Scientist: What surface does this antibody Fv cover on its target, the DUF5640 domain-containing protein from Bacillus?

Colleague: A largely hydrophobic patch of strands, bordered by loops carrying aromatic and acidic residues. All structures and binding effects here are computed and would need confirming by experiment.

Scientist: The target sequence is: MRFHKLLLASIFTLVLLAGCSSDSSKVVGEWVDQFGVMTFEFKKDGAYTLDSGYGGNEGTYEVDGKNLTLNFNDQTLKFAYNFNGDKLELKGEGDVQPIVLTKVE

The starting antibody is: VH: QVQLVQSGAEVKKPGSSVKVSCKASGGSFSSSFYIWVRQAPGQGLEWMGRILPIFGHPNYAQKFQGRVTITADKSTTTAYMELSSLRSEDTAVYYCARQDYDEPLNGFKDWGQGTLVTVSS VL: DIQMTQSPSTLSASVGDRVTITCRASQSMGVLFAWYQQKPGKAPKLLIYKTSILESGVPSRFSGSGSGTEFTLTISSLQPDDFATYYCQQNYRVPATFGQGTKLEIK

Predicted structure:
Amino acid sequence: MRFHKLLLASIFTLVLLAGCSSDSSKVVGEWVDQFGVMTFEFKKDGAYTLDSGYGGNEGTYEVDGKNLTLNFNDQTLKFAYNFNGDKLELKGEGDVQPIVLTKVE
Amino acid sequence: QVQLVQSGAEVKKPGSSVKVSCKASGGSFSSSFYIWVRQAPGQGLEWMGRILPIFGHPNYAQKFQGRVTITADKSTTTAYMELSSLRSEDTAVYYCARQDYDEPLNGFKDWGQGTLVTVSS
Amino acid sequence: DIQMTQSPSTLSASVGDRVTITCRASQSMGVLFAWYQQKPGKAPKLLIYKTSILESGVPSRFSGSGSGTEFTLTISSLQPDDFATYYCQQNYRVPATFGQGTKLEIK
Repeated sequence: MRFHKLLLASIFTLVLLAGCSSDSSKVVGEWVDQFGVMTFEFKKDGAYTLDSGYGGNEGTYEVDGKNLTLNFNDQTLKFAYNFNGDKLELKGEGDVQPIVLTKVE
Repeated sequence: QVQLVQSGAEVKKPGSSVKVSCKASGGSFSSSFYIWVRQAPGQGLEWMGRILPIFGHPNYAQKFQGRVTITADKSTTTAYMELSSLRSEDTAVYYCARQDYDEPLNGFKDWGQGTLVTVSS
Repeated sequence: DIQMTQSPSTLSASVGDRVTITCRASQSMGVLFAWYQQKPGKAPKLLIYKTSILESGVPSRFSGSGSGTEFTLTISSLQPDDFATYYCQQNYRVPATFGQGTKLEIK
């Protein structure tokens, strides 16, 4: 009984990750912001880099169907995301305007 | 109109650390770069680093890499600069400044009043 | 890092004079230059950005020009309020380096 409950919780977690994998697949790649200031690379393994021409900062990210979350050092940053054509829009909590990313081929 | 108000002057011993605050009012805190620039007595302006609070990632000048930590707190609209392993040559006025993220070609439009940090035995 | 070299280091002039301060960058960088004025005991004040655009509230006697690696700040008719130290800055690459400054003094 306990072992089956833990197995079901693990399967449920994997299904949630699989359910979010299409958005996670869309995020994978290199993206530049609309002002040319920042370049993100979101990797398949859940790592990301952020480069502003100075070398990479590194962290991890998650995508949960509504939010993209960045983890960097002791900080967690949460963005509501939206794919709009060939662009990815990120809006932070309390922010007036989203940041628009364009995929680098 | 954005105002930047910094914490007060500090006297520090060599080997210690200092953390200077920069409280912003007005404007959009998350969508602005907060930059730290210092000026030693009788010297020019030295760019130390920056942060964009919406992304939380600082950039540092190579000279300060490993000694400087720049952070931002969106809930209090306050940027911070912490400089560790202080030496006498770190005696300077430390300024915070603001640059628009959506106008990245603009200069630093708003400046804090400066914080004098004196490092002496 | 991009080095910024200002000339002259000190400039003596009289009220009403036309003065020019030059800044040279170690690399070509388009138009991403700014100029600041600083008075003793005060924070720097932005005068000009994008080489030639005056910040709001800056008198029209200030102008900027240049391209590539050489940029100038011109004050067409000096006023008493203009005696200060002037810094150029590149905003093209991090770190956004400043020139060493030009002190404009009363003759």

Numbering runs sequentially along each chain. What does heavy I54D/F55W do in CDR-H2?

Colleague: Predicted affinity decreases. Heavy Ile54 and Phe55 originally share target Phe79 and Ile99, with the phenylalanine also reaching target Met38 and Phe40. The mutant cannot be placed reliably, but charge and extra bulk may both suit this nonpolar patch poorly. The starting antibody remains the parent sequence.

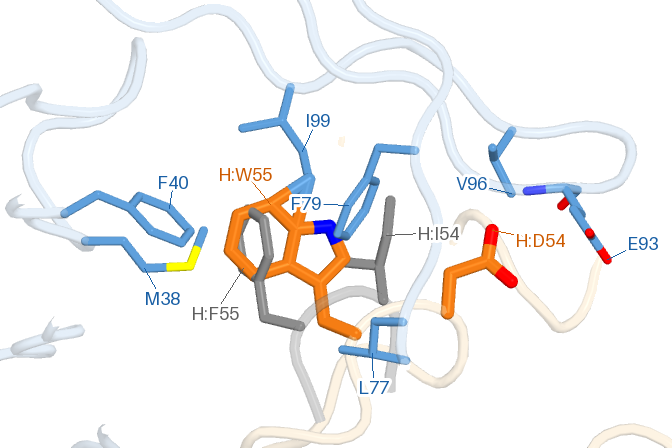
Heavy I54D/F55W near target Met38, Phe40, Phe79 and Ile99, with old side chains gray, new ones orange and target residues blue. Here and below, any dashes link polar atoms that lie close in one sampled model; a bond that most other predictions lack is treated as absent in the text.

Scientist: And heavy S30D/P104V, in CDR-H1 and CDR-H3?

Colleague: That pair is predicted to destabilize the complex. Heavy Ser30 hydrogen-bonds to target Asp95, and heavy Pro104 rests against target Phe35 and Val37. The new contacts are uncertain; aspartate could repel the target's acid, and losing proline could loosen CDR-H3.

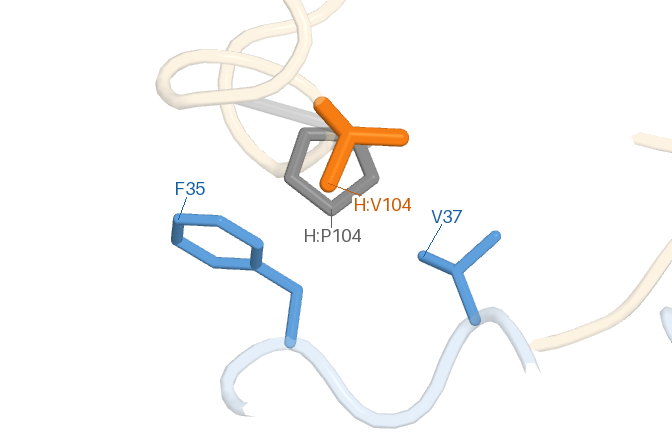
Heavy P104V beside target Phe35 and Val37.

Scientist: What about heavy H57W in CDR-H2 with light P95F in CDR-L3?

Colleague: It decreases predicted affinity. In the parent sequence, heavy His57 hydrogen-bonds to target Tyr48 amid target Leu50, Asn57 and Phe72, while light Pro95 meets target Tyr54. Larger rings may not fit, though no dependable structure shows this.

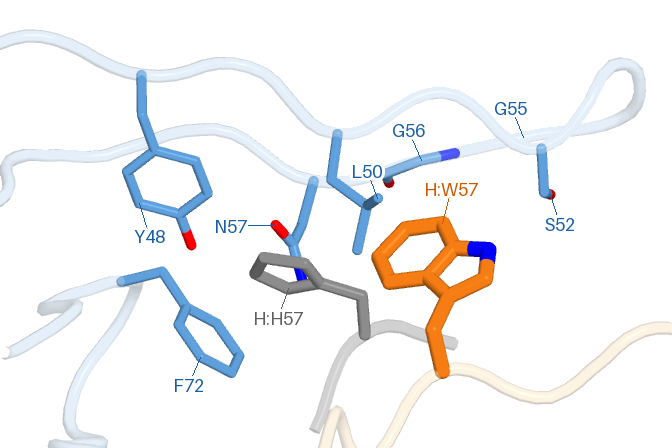
Heavy H57W among target Tyr48, Leu50, Asn57 and Phe72.

Scientist: How does heavy R50M/D102E fare?

Colleague: Predicted affinity decreases here too. Heavy Arg50, in CDR-H2, only grazes target Val37, Met38 and Ser52, and heavy Asp102, in CDR-H3, lies against target Phe35. With the mutant's placement unresolved, these modest contacts don't explain the loss.

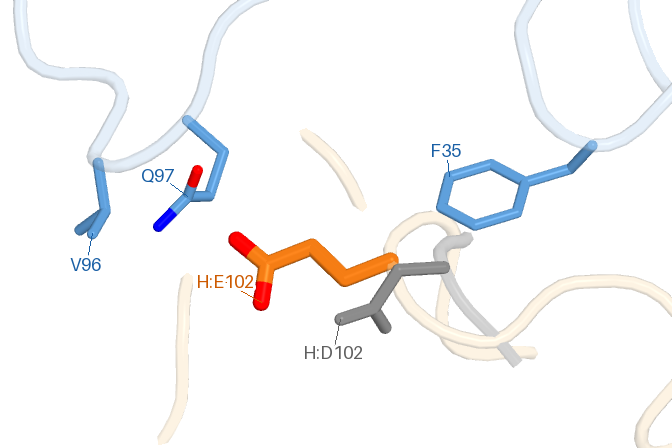
Heavy D102E near target Phe35, Val96 and Gln97.

Scientist: And heavy F33P/L52T, in CDR-H1 and CDR-H2?

Colleague: Predicted affinity is about unchanged, so the parent sequence stays. The antibody shifts: heavy Pro33 meets target Phe35 where phenylalanine covered target Val37 and Met38, and heavy Thr52 keeps leucine's contact with that methionine. Heavy Ser31 and Asn59 gain hydrogen bonds to the target backbone, perhaps offsetting those lost by heavy His57 and Tyr101.

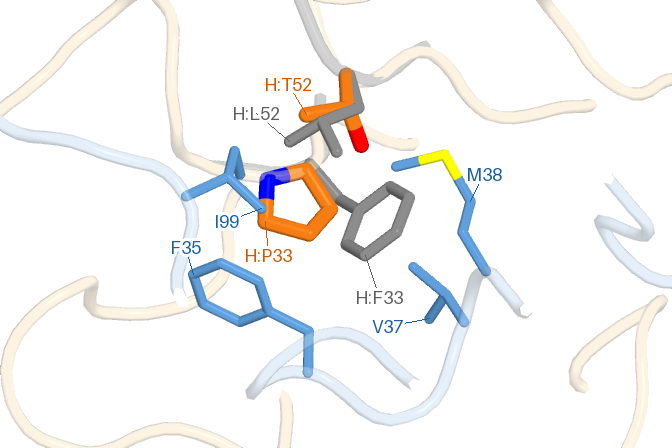
Heavy F33P/L52T near target Phe35, Val37 and Met38, with the old binder laid onto the new pose.

Scientist: What happens with heavy F55I and light R93V?

Colleague: Predicted affinity increases, and this design becomes the parent sequence. Heavy Ile55 retains the contacts with target Met38, Phe40, Phe79 and Ile99, so that patch apparently needs no aromatic ring. Heavy Tyr101 leaves target Ile99 and takes over target Met38 from heavy Phe33. Light position 93, in CDR-L3, has no consistent target contact before or after, and the contacts don't reveal which mutation helps.

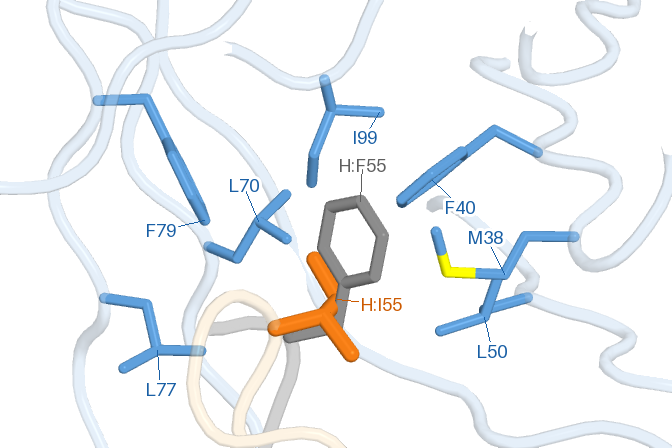
Heavy F55I among target Met38, Phe40, Phe79 and Ile99.

Scientist: From there, what does heavy I54Y/H57V do?

Colleague: It is predicted to destabilize the complex greatly. Heavy Ile54 normally touches target Asp95 and Ile99, and heavy His57 still bonds to target Tyr48. The new arrangement is unclear, but tyrosine may crowd the first site, and valine's side chain cannot hydrogen-bond at the second.

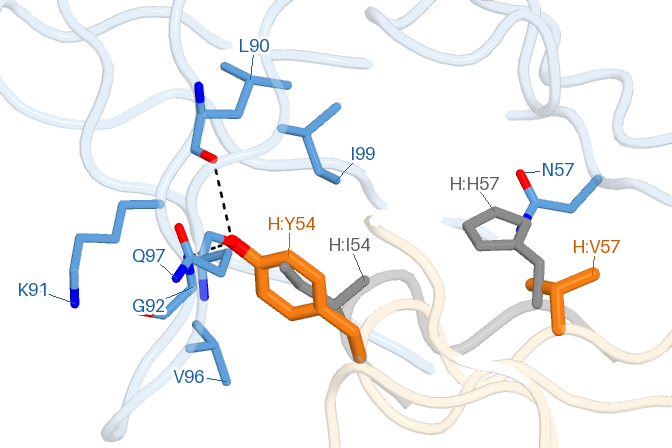
Heavy I54Y/H57V with target Asn57, Val96, Gln97 and Ile99.

Scientist: And heavy H57Y/P104V?

Colleague: Predicted affinity decreases sharply, with no trustworthy binding geometry. Tyrosine can hydrogen-bond, but may be too long for histidine's place by target Leu50 and Phe72. Valine again replaces the proline against target Phe35 and Val37, so either mutation could be responsible.

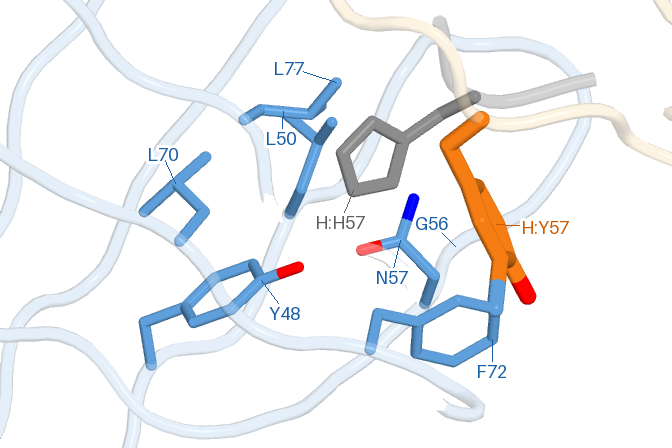
Heavy H57Y near target Tyr48, Leu50, Asn57 and Phe72.

Scientist: What about heavy H57F/Y101D?

Colleague: There is a large decrease in predicted affinity. Heavy Tyr101, in CDR-H3, hydrogen-bonds to target Asp33 and lies across target Phe35, Val37 and Met38. The mutant's contacts are uncertain, but aspartate would remove that ring and bring like charges together. Phenylalanine also lacks the polar nitrogens of heavy His57.

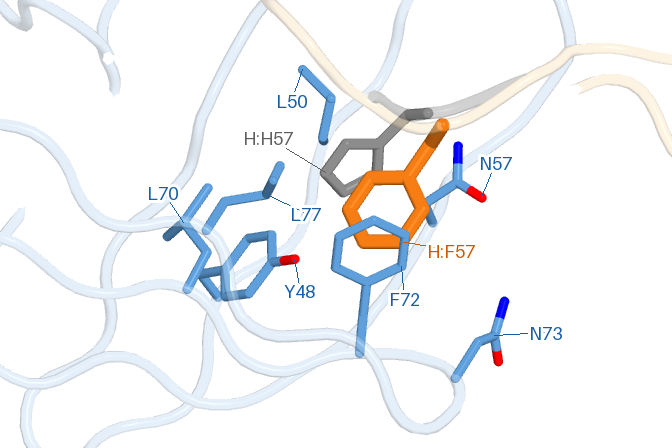
Heavy H57F laid onto the earlier design's pose, near target Tyr48, Leu50 and Phe72.

Scientist: How about two asparagines, heavy S30N/Y101N?

Colleague: They are predicted to destabilize the complex severely. The parent's hydrogen bonds to target Asp95 and Asp33 are both at stake, and neither new residue can be located confidently. Asparagine could donate such bonds, but probably cannot replace tyrosine's broad nonpolar contact.

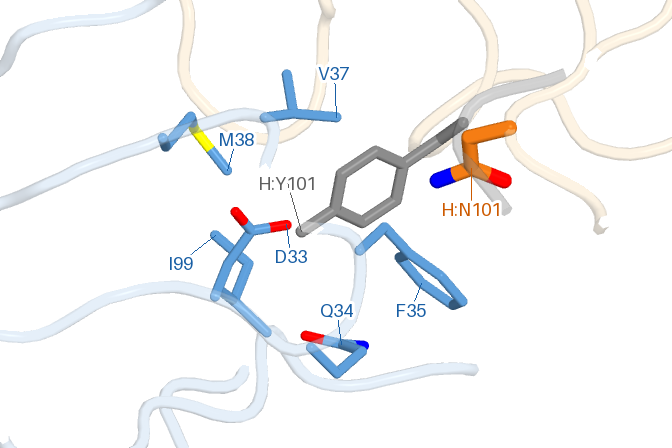
Heavy Y101N laid onto the earlier design's pose, beside target Asp33, Phe35, Val37 and Met38.

Scientist: And heavy S30V/F33Y, both in CDR-H1?

Colleague: Predicted affinity decreases steeply. Valine lacks the hydroxyl that bonds to target Asp95, while tyrosine adds one to a ring touching nonpolar target Val37. Polarity may be misplaced at both sites, though the modelled complex is too uncertain to tell.

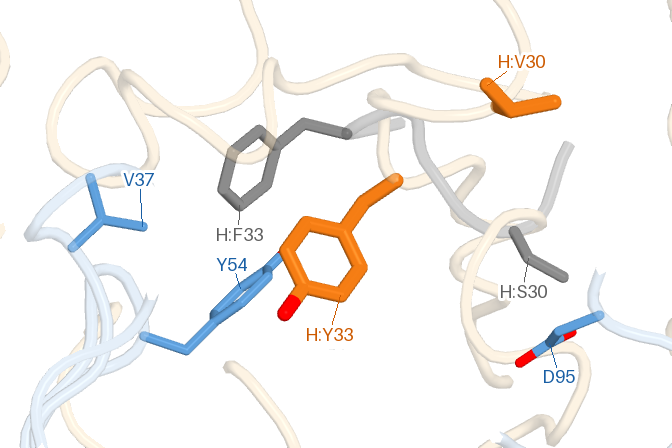
Heavy S30V/F33Y with target Val37, Tyr54 and Asp95.

Scientist: What does heavy R50Y/I54K give?

Colleague: A large decrease in predicted affinity, and no settled pose. In this parent sequence, heavy Arg50 hydrogen-bonds to the backbone of target Ser52, which tyrosine may not reproduce. Lysine would put a charge where heavy Ile54 meets target Ile99, a possible cost despite nearby target Asp95.

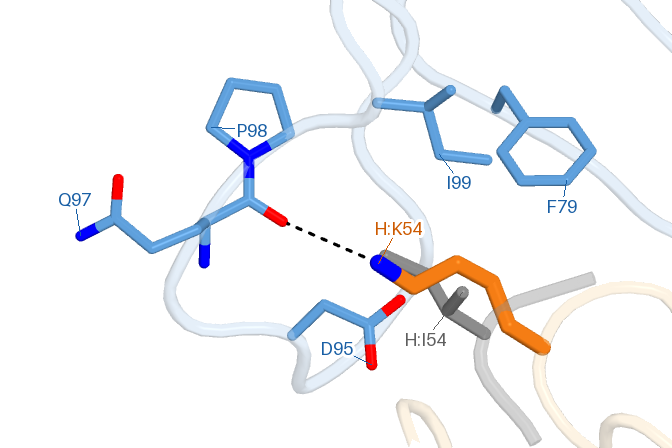
Heavy I54K near target Phe79, Asp95 and Ile99.

Scientist: And heavy G56L/P58I, in CDR-H2?

Colleague: This pair is predicted to stabilize the complex and is carried forward. The old glycine and proline only skim the target. Heavy Leu56 now rests on target Gln75 and Leu77, and both new residues make backbone hydrogen bonds to target Asn57. Heavy Ile55 also reaches target Leu50 and Leu70. The wider coverage seems to outweigh the hydrogen bonds lost from heavy Arg50 to target Ser52 and heavy His57 to target Tyr48.

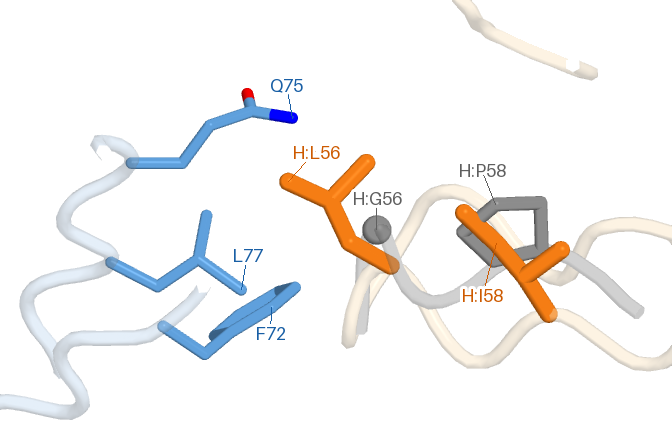
Heavy G56L/P58I with target Phe72, Gln75 and Leu77.

Scientist: On that parent sequence, what about heavy S30D/I58S?

Colleague: Predicted affinity decreases. Heavy Asp30 sits close to target Asp95, exchanging a hydrogen bond for likely repulsion. Heavy Ser58 makes no lasting contact, and both backbone bonds to target Asn57 disappear. Heavy Ile55 loses target Ile99 and heavy Leu56 loses target Gln75, suggesting a less snug loop.

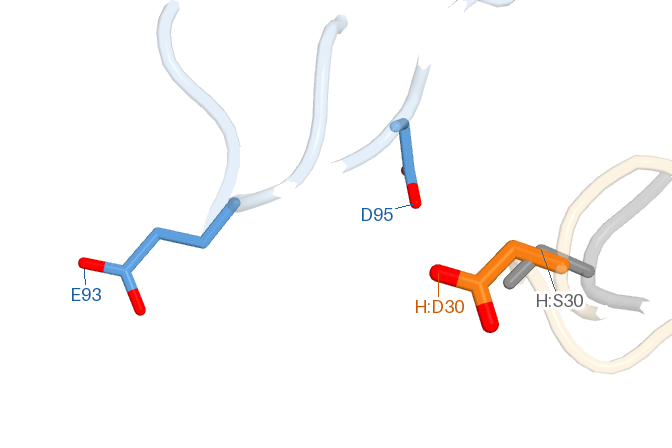
Heavy S30D near target Glu93 and Asp95.

Scientist: How does heavy I54T with light P95N compare?

Colleague: Predicted affinity holds roughly level, and neither mutation is kept. Heavy Thr54 still touches target Ile99 and now hydrogen-bonds to target Asp95. Light Asn95 keeps proline's contact with target Tyr54 and adds a hydrogen bond, while heavy Ile55 loses target Leu70. The new bonds may only repay the cost of stripping water from polar groups.

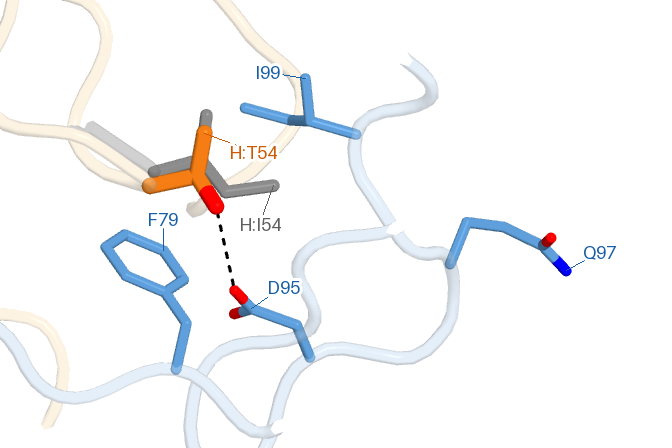
Heavy I54T beside target Phe79, Asp95 and Ile99.

Scientist: And heavy S30R/L56G?

Colleague: That design is predicted to destabilize the complex strongly. Heavy Arg30 replaces serine's hydrogen bond with a salt bridge to target Asp95, but heavy Lys74, in the framework, loses its own bridge there. Heavy Gly56 keeps the backbone bond to target Asn57 yet gives up target Gln75 and Leu77. Plausibly, one salt bridge merely displaces another while useful packing is lost.

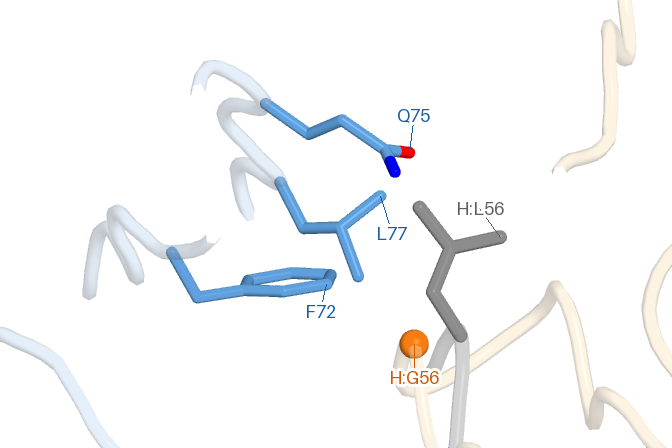
Heavy L56G near target Phe72, Gln75 and Leu77.

Scientist: What about heavy D102S with light V94S?

Colleague: Predicted affinity increases, and both are kept. The serines preserve their predecessors' contacts, heavy Ser102 with target Phe35 and light Ser94, in CDR-L3, with target Tyr54. That tyrosine gains contacts with heavy Trp47 and Arg50, and its backbone bonds to heavy Asn59, which releases target Ser52. Heavy Gln62 loses its bond to the tyrosine. Smaller side chains may let this target loop settle closer, and removing a charge may suit the acidic target, but neither mutation is tested alone.

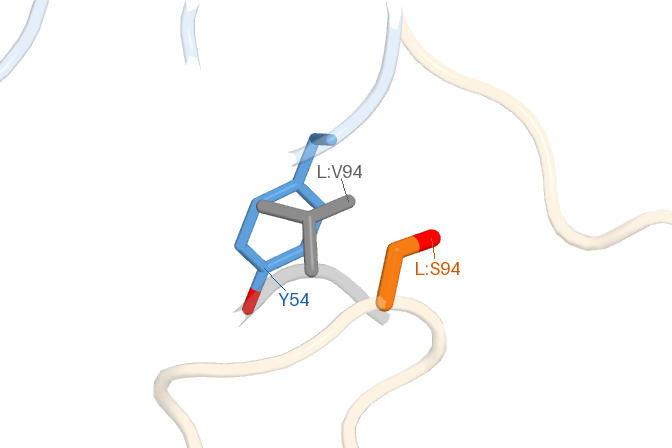
Light V94S beside target Tyr54.

Scientist: Which design is best overall?

Colleague: This one, carrying heavy F55I/G56L/P58I/D102S and light R93V/V94S. Its predicted affinity is far above the starting antibody's, and its interface is modelled with confidence.

Its sequence is: VH: QVQLVQSGAEVKKPGSSVKVSCKASGGSFSSSFYIWVRQAPGQGLEWMGRILPIILHINYAQKFQGRVTITADKSTTTAYMELSSLRSEDTAVYYCARQDYSEPLNGFKDWGQGTLVTVSS VL: DIQMTQSPSTLSASVGDRVTITCRASQSMGVLFAWYQQKPGKAPKLLIYKTSILESGVPSRFSGSGSGTEFTLTISSLQPDDFATYYCQQNYVSPATFGQGTKLEIK

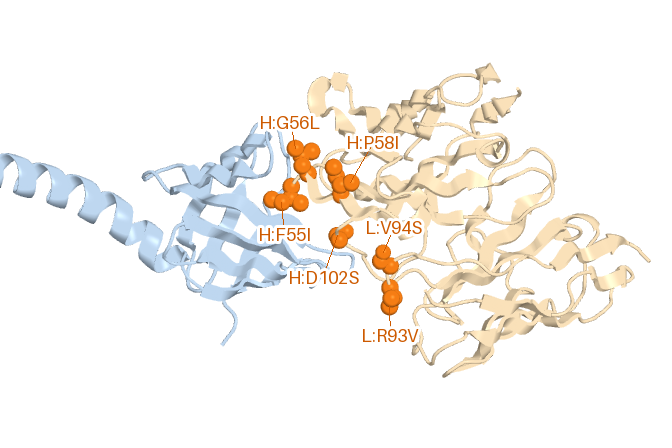
The whole final complex, with the target pale blue, the binder pale orange and side chains that differ from the start as orange spheres.

Scientist: So what does this target want from a binder?

Colleague: The predictions favor a hydrophobic CDR-H2 across the strands: heavy Leu52 on target Met38, heavy Ile54 on target Ile99, heavy Ile55 among target Met38, Phe40, Leu50, Phe79 and Ile99, and heavy Leu56 on target Gln75 and Leu77. Compact, polar heavy His57 borders them, now hydrogen-bonding to target Ser52 and Asn57.

Around that core, they favor heavy Tyr101 bonding to target Asp33 and joining heavy Pro104 over target Phe35 and Val37. Heavy Ser30 and Lys74 offer target Asp95 a hydroxyl and a positive charge, while small neutral residues at heavy 102 and light 94 sit against the target's loop aromatics.

Because the mutations come in pairs, rules for single positions remain inferences. Still, the predictions argue against acids facing target Asp33 or Asp95, charged or bulky residues at heavy 54, replacing heavy His57 or Tyr101, and giving up hydrophobic coverage for a new polar contact.